# Tuning a minibinder against a ferredoxin reductase

The surface this minibinder covers on ferredoxin reductase from Hyphomicrobiales runs from a set of largely polar strands to a helical patch with exposed leucine and phenylalanine. The 79-residue binder lays two helices and a loop across it. All structures and effects here are computational predictions, and real binding may differ.

Target sequence: MNASPVIAPQPERLIWQIATVVAITTETPRVKLFRLKPADWHGFTAGQHVDVRLTAPDGYQAERSYSIGSAPDDSGTIELAIDLIDDGEVSPFFHEVVEVGDEIEVRGPIGGHFIWRAEDGGPLLWIAGGSGLVPLMSMLRHRAATAPEIPAALIYSARRREDLIWCDELLQHAARDPNFTLFATLSREAAPGGGVCHAGIRHGRIDRDLVDAALARLPSAPKTTFICGSNPFVGAASTFALDAGLPFASIRAERYGG

Starting binder: YRIEFPLANGETVSGELASTVESESEARAQWNRLHDLLQAAIEKVENPEIKKEIEKLVLSMGLEPTEEQLEEVRRLFRL

Folding the sequences together gives this model.
Amino acid sequence: MNASPVIAPQPERLIWQIATVVAITTETPRVKLFRLKPADWHGFTAGQHVDVRLTAPDGYQAERSYSIGSAPDDSGTIELAIDLIDDGEVSPFFHEVVEVGDEIEVRGPIGGHFIWRAEDGGPLLWIAGGSGLVPLMSMLRHRAATAPEIPAALIYSARRREDLIWCDELLQHAARDPNFTLFATLSREAAPGGGVCHAGIRHGRIDRDLVDAALARLPSAPKTTFICGSNPFVGAASTFALDAGLPFASIRAERYGG
Amino acid sequence: YRIEFPLANGETVSGELASTVESESEARAQWNRLHDLLQAAIEKVENPEIKKEIEKLVLSMGLEPTEEQLEEVRRLFRL
């Protein structure tokens, strides 16, 4: 009966355990949210991920890493945002087969380089491409709950408006948190042809001007800049951050693929 | 295995990397170890233009940097 404090950075042995699916939400046409309850969960640090594993009847196993999008809390559950990859093995199964009550093998939490704790402080700059938002959303939610005085800015690039994960929640944070600024940009919508265009949503790829604009909203240089997305996105965003004068040691990146 | 980055001043920054990488999590851990080594080497670079050039190259690497990318970084460390 011990409530564990924030888990020390000592890595747990990575043991596969069963997690029960307790909720599923269709968030975008390509992204579903899965809330999992692992059988033996001791918490995590914002920015960490888990591995999930699927085992076929013949014993073949497929596994993927998914960042945790929920904030660290005492619920004993974690939320994953799973993007459908058409020719993948894991994400189609989650999208097409998994139901509430199903059991999924997970292991974690994993990661010690791309993490943020409230005592780390700020200011913070988050730069997300697509589903690279997920670990940054965990940090954003954690900041909002535990240290909303820390100044933060999020640059969030998605292809189209319908691809924006947690859009309503992000807009609520931007509207209600005087220390948080959101810069959403849509890379595949060249013309503002959508009927409703909410204020603050831009069109275009991330560029140096967008990074400069986000930095200008912070009261001082960010203590840490977290960048997450595809490898080309991370490379481009990191270059813009360095050219804007941010120190290399202050930039932390997480990327998908090779 | 052992990876090394000789510097222009005669020092060498080195470390150990896993010989095989079998999962996304292992690839990320490997890259983080490499990144820490490269950061330590970058801190020893005195020429600011060369330092920035190395920094951009390192941040543009994928989880499994190519030998060409690593050799380019080694060449820059020696300047």

The binder's first helix reaches from target R64 and S65 to F248, while its second sits over target L242 and F248. Each round modifies the working design, meaning the best one so far.

## Round 1: E55V

If the binder is given E55V, it is predicted to bind the target far worse. E55, on the second helix, rests against target F248. Valine is shorter and less comfortable in a helix, which may matter, but no reliable complex emerges to confirm a cause.

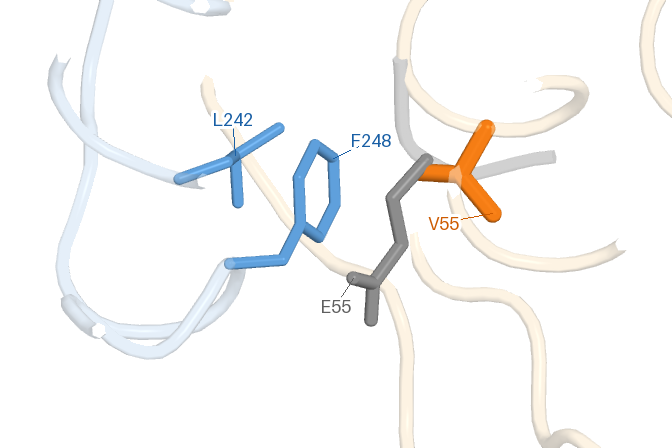
E55V beside target L242 and F248, with the old side chain gray, the new one orange and target residues blue. Only one of the repeated predictions is pictured each time, with dashes for its possible hydrogen bonds; the text goes by what most predictions agree on, which may be fewer bonds.

## Round 2: E24M+E55W+L63I

Predicted binding after E24M+E55W+L63I is far weaker. E24, on the first helix, forms a salt bridge with target R64 and a hydrogen bond to the backbone of target S65. Methionine cannot supply that charge. The variant has no dependable placement, though, and any of the three changes could be responsible.

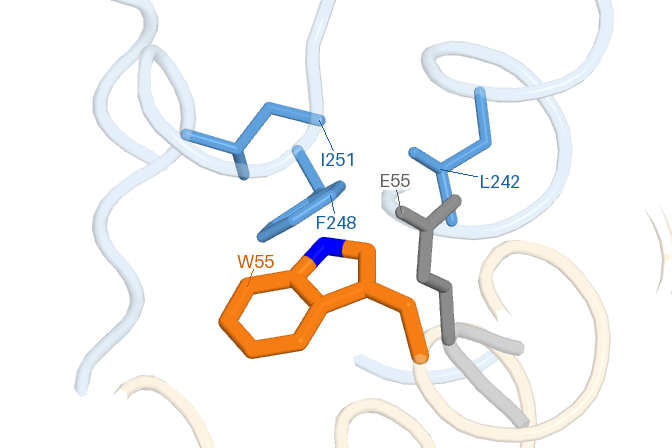
E55W with target L242, F248 and I251.

## Round 3: S25M+K52L+V58L

Here is the prediction for S25M+K52L+V58L: binding is sharply down. Beforehand, binder S25 hydrogen-bonds to target H49, D51 and S65, K52 pairs with target D243, and V58 touches target F248. Losing the serine hydroxyl is a plausible cost, but the new binding geometry is too uncertain to tell.

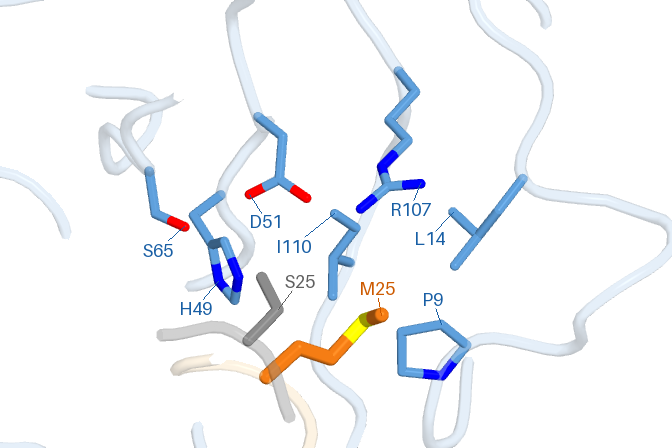
S25M among target H49, D51, S65 and I110.

## Round 4: R28H+D36T+L63N

The expected effect of R28H+D36T+L63N on binding is negative. On the first helix, R28's salt bridge to target E254 becomes a histidine hydrogen bond, and T36 gives up a faint contact with target H113. Loop residue 63 only grazes the target either way. The lost charge pair may contribute, though it is not tested alone.

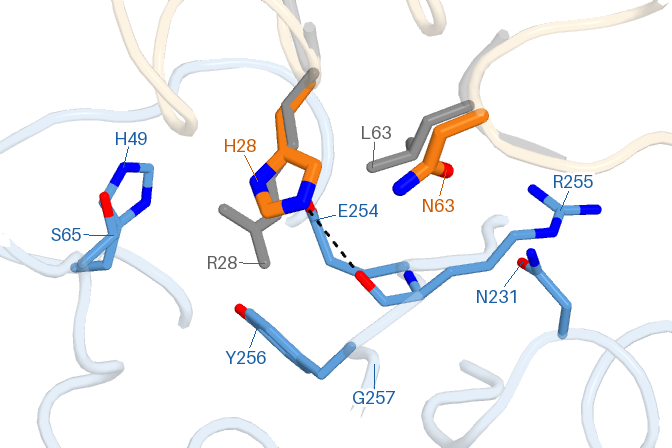
R28H and L63N with target H49, N231, E254 and R255.

## Round 5: L63V

The L63V variant's modelled interaction loses much strength against the working design. Leucine brushes target R255 and G258, whereas valine brushes N231 and R255. Such marginal contacts do not explain so large a drop.

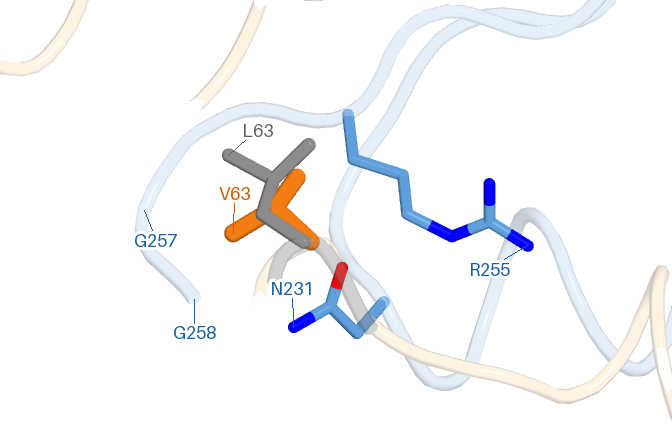
L63V near target N231, R255, G257 and G258.

## Round 6: E24R

Give the binder E24R and it is expected to bind worse. Glutamate's contacts with target R64 and S65 give way to a hydrogen bond with the backbone of target G257, and binder S25 loses its own bond to S65. Positively charged R64 probably prefers an acidic partner. The starting sequence remains the working design.

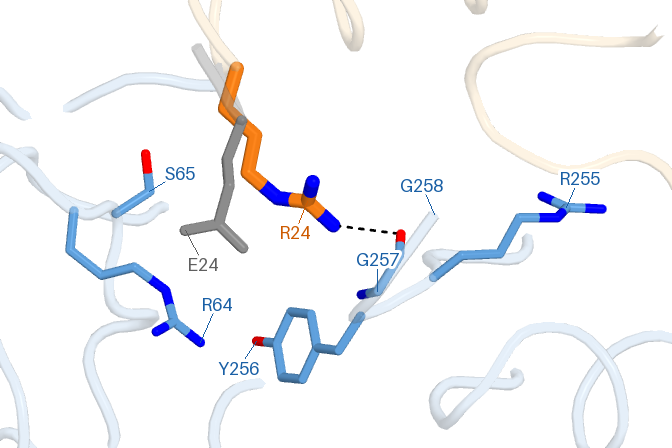
E24R with target R64, S65 and G257.

## Round 7: L59F

Binding after L59F is predicted to be stronger. On the second helix, L59 nestles among target S238, L242, F248 and I251, with a backbone hydrogen bond to R255. Phenylalanine keeps all of this and also reaches target A253, while binder E55 gains contact with target L242. The larger ring seems to fill this mostly hydrophobic pocket better. L59F is carried forward.

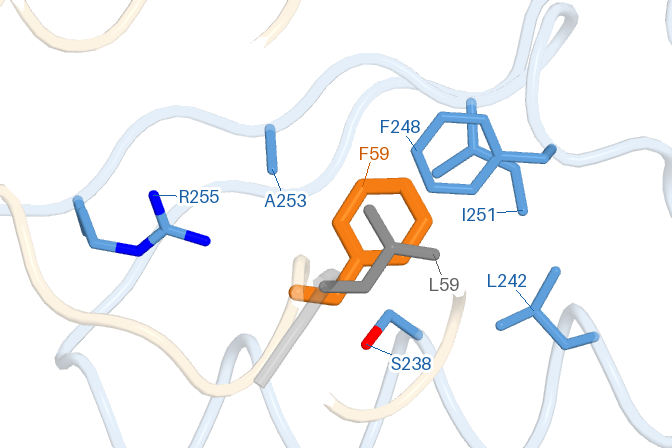
L59F among target S238, L242, F248, I251 and A253.

## Round 8: S25T+D36T+F59Y

The call for S25T+D36T+F59Y is that predicted binding is far down. Binder T25 retains serine's contacts, but T36 loses the hydrogen bond that D36 now makes to target H113. Y59 loses contact with target L242 and hydrogen-bonds to the backbone of target I251. This round alone cannot divide the blame.

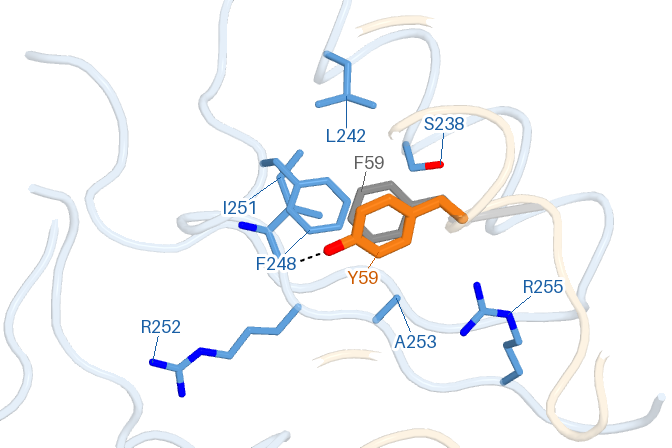
F59Y, one of the combined changes, with target L242, F248 and I251.

## Round 9: F59Y

The computed effect of F59Y alone is negative. Tyrosine again bonds to the backbone of target I251, but loses both the packing against target L242 and the backbone bond to R255. A hydroxyl apparently costs more in this pocket than its new bond repays. The drop is milder than in round 8, suggesting that S25T, D36T or both add harm there.

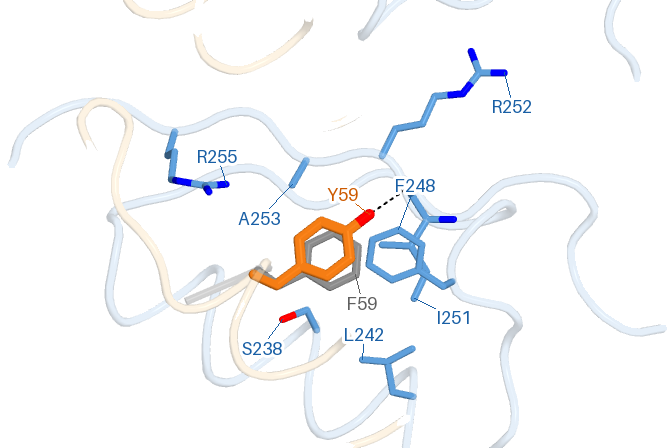
F59Y alone, with target L242, I251 and R255.

## Round 10: M61R

The M61R variant's interaction is expected to be much weaker than the working design's. Both residues make a backbone hydrogen bond from the binder's loop to target R255, so the contacts leave the loss unexplained. Methionine might help support the binder's own structure.

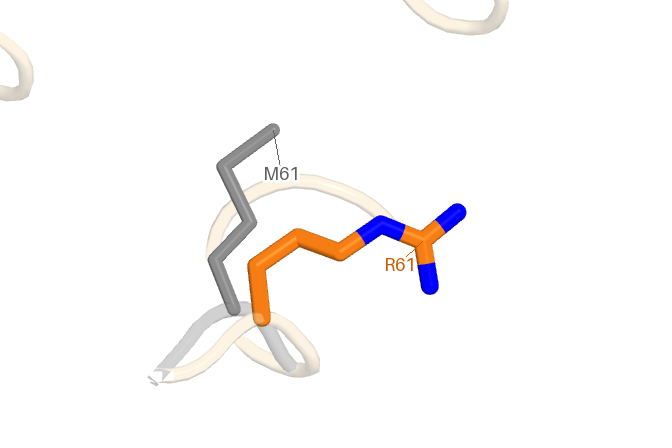
M61R, with no target residue close enough to draw.

## Round 11: A27I+K52L+L63N

With A27I+K52L+L63N, the binder is predicted to bind better. L52 gives up lysine's salt bridge to target D243 but stays against target L242, a natural hydrophobic partner. Binder residue 27 has no consistent target contact before or after, and residue 63 still leans on target R255. Binder R28 trades its salt bridge with target E254 and its bond to the R255 backbone for a hydrogen bond to H49.

All three changes are kept, with none individually credited. K52L and L63N both appear in earlier losing combinations, so a poor combination need not condemn each member.

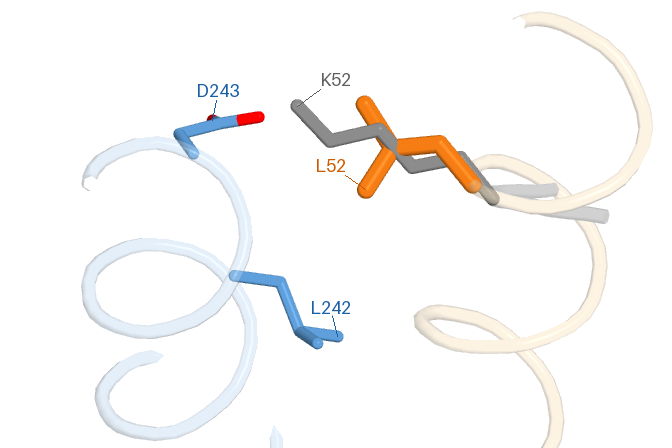
K52L beside target L242 and D243.

## Round 12: W31M+N32Y+F59L

Modelled binding after W31M+N32Y+F59L is about the same. On the first helix, M31 loses tryptophan's contact with target R255, while Y32 stays against target H113 and adds hydrogen bonds to E254 and the A253 backbone. Binder L59 no longer reaches A253, and R28 regains its salt bridge. Gains and losses may cancel, and the working design stands.

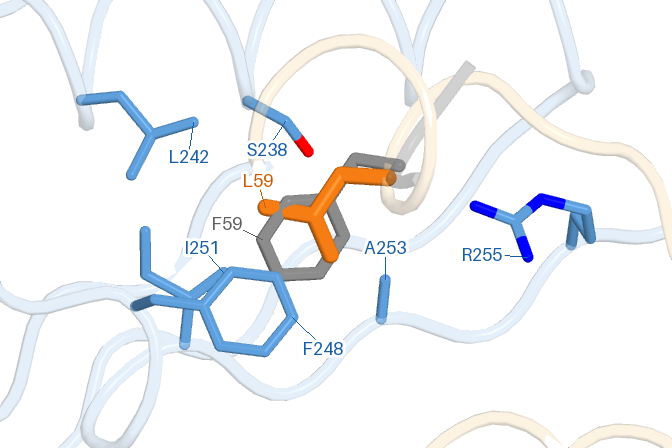
F59L among target L242, F248, I251 and A253.

## Round 13: N32S+F59Q+N63D

The forecast for N32S+F59Q+N63D: binding is steeply down. The binder shifts position, and none of the three new residues holds a steady target contact. Putting polar glutamine where phenylalanine fills a greasy pocket is a likely contributor, but contacts with target H113 and R255 vanish from the other two positions as well.

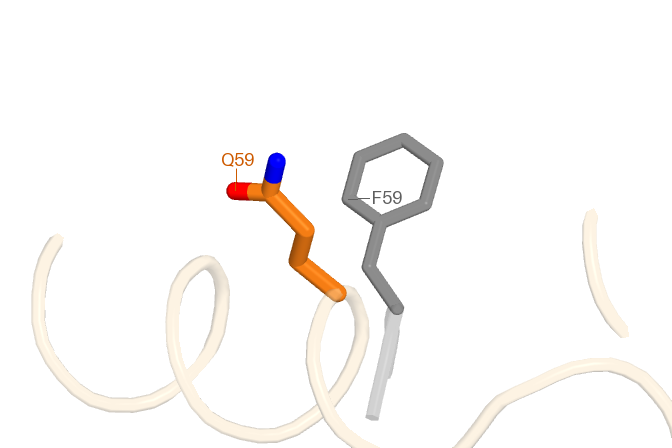
F59Q, with the old binder overlaid on the new pose and no target residue close enough to draw.

## Round 14: D36S

The predicted effect of D36S is roughly neutral. Serine drops the aspartate's hydrogen bond to target H113, suggesting that this bond contributes little. The working design keeps D36.

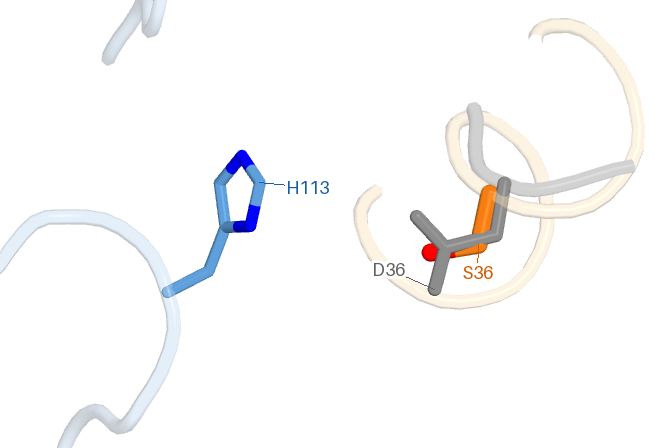
D36S beside target H113.

## Round 15: S25W

The S25W variant's computed interaction loses strength against the working design. Tryptophan lies against target Q10 and I110 but forfeits serine's hydrogen bonds to H49, D51 and S65. Neighbouring binder E24 also loses its salt bridge to target R64 and ends up near the like-charged D51. The ring appears too bulky for this polar site, and S25 stays.

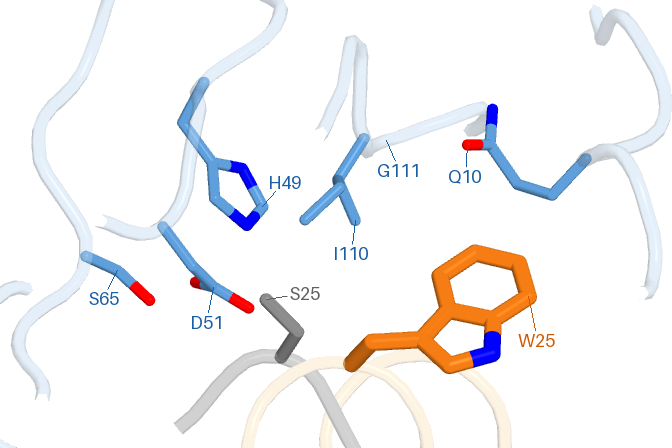
S25W with target Q10, H49, D51, S65 and I110.

## Round 16: V58L

If the binder gets V58L, it is expected to bind worse. Either side chain touches target F248 from the second helix, and binder R28 even regains its salt bridge to target E254. The contacts offer no clear reason for the decline, and V58 stays.

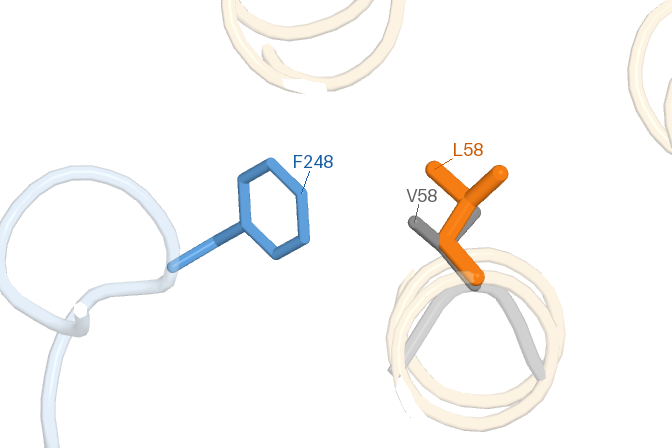
V58L beside target F248.

## Round 17: W31R

Expected binding after W31R is stronger. Tryptophan's packing against target R255 is replaced by two positive charges in close proximity, and binder R28 loses its hydrogen bond to target H49 and its packing against E254. This would ordinarily look unfavorable, so the contacts do not account for the gain. W31R joins the working design.

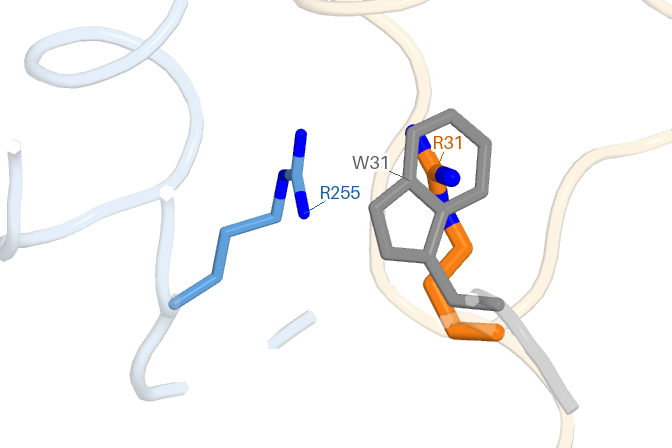
W31R beside target R255.

## Round 18: I3V+S23N+N32Y

Here is the call for I3V+S23N+N32Y: predicted binding is essentially flat. Binder residue 3, in a strand, makes no lasting target contact, and loop residue 23 still only skims target E63 and R107. Y32 again hydrogen-bonds to target E254 and the A253 backbone, again without a net gain for the combination. None of these changes is kept.

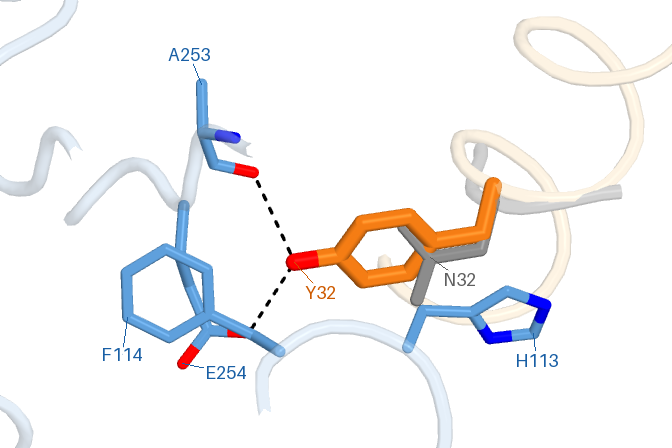
N32Y with target H113, F114, A253 and E254.

## What this target wants from a binder

The best design is the one from round 17. It carries A27I+W31R+K52L+L59F+L63N and is predicted to bind far better than the start, with a confidently modelled interface.

Final binder: YRIEFPLANGETVSGELASTVESESEIRAQRNRLHDLLQAAIEKVENPEIKLEIEKLVFSMGNEPTEEQLEEVRRLFRL

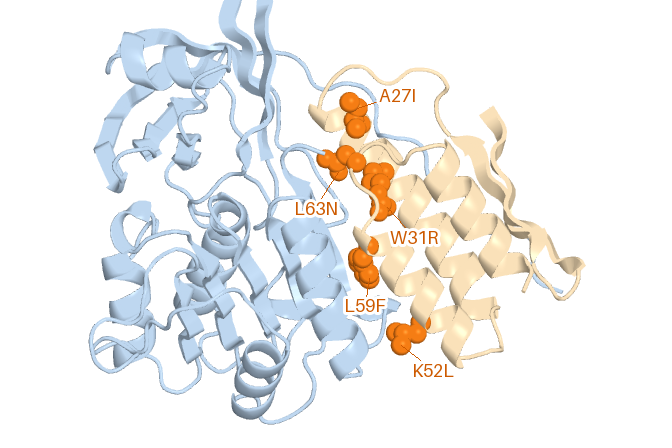
The final complex, with the target pale blue, the binder pale orange and side chains that differ from the start as orange spheres.

The predictions favor a large nonpolar side chain at binder position 59, in the pocket lined by target L242, F248, I251 and A253. Phenylalanine beats both leucine and tyrosine there in single changes. Around it, they favor keeping binder E55 and V58 against target F248, and they accept leucine at 52.

At the polar end, they favor an acid at binder 24 facing target R64, and a small hydroxyl-bearing serine at 25 for target H49, D51 and S65. Near target R255, the preferred binder has R31, M61 and N63, although contacts do not explain the first two preferences and N63 is never tested alone.

The models argue against reversing the charge at 24, adding bulk at 25 or 58, and putting a polar group at 59, as well as valine at 55 or 63 and arginine at 61. Extra hydrogen bonds, such as those from tyrosine at 32 or 59, are no guarantee of better predicted binding.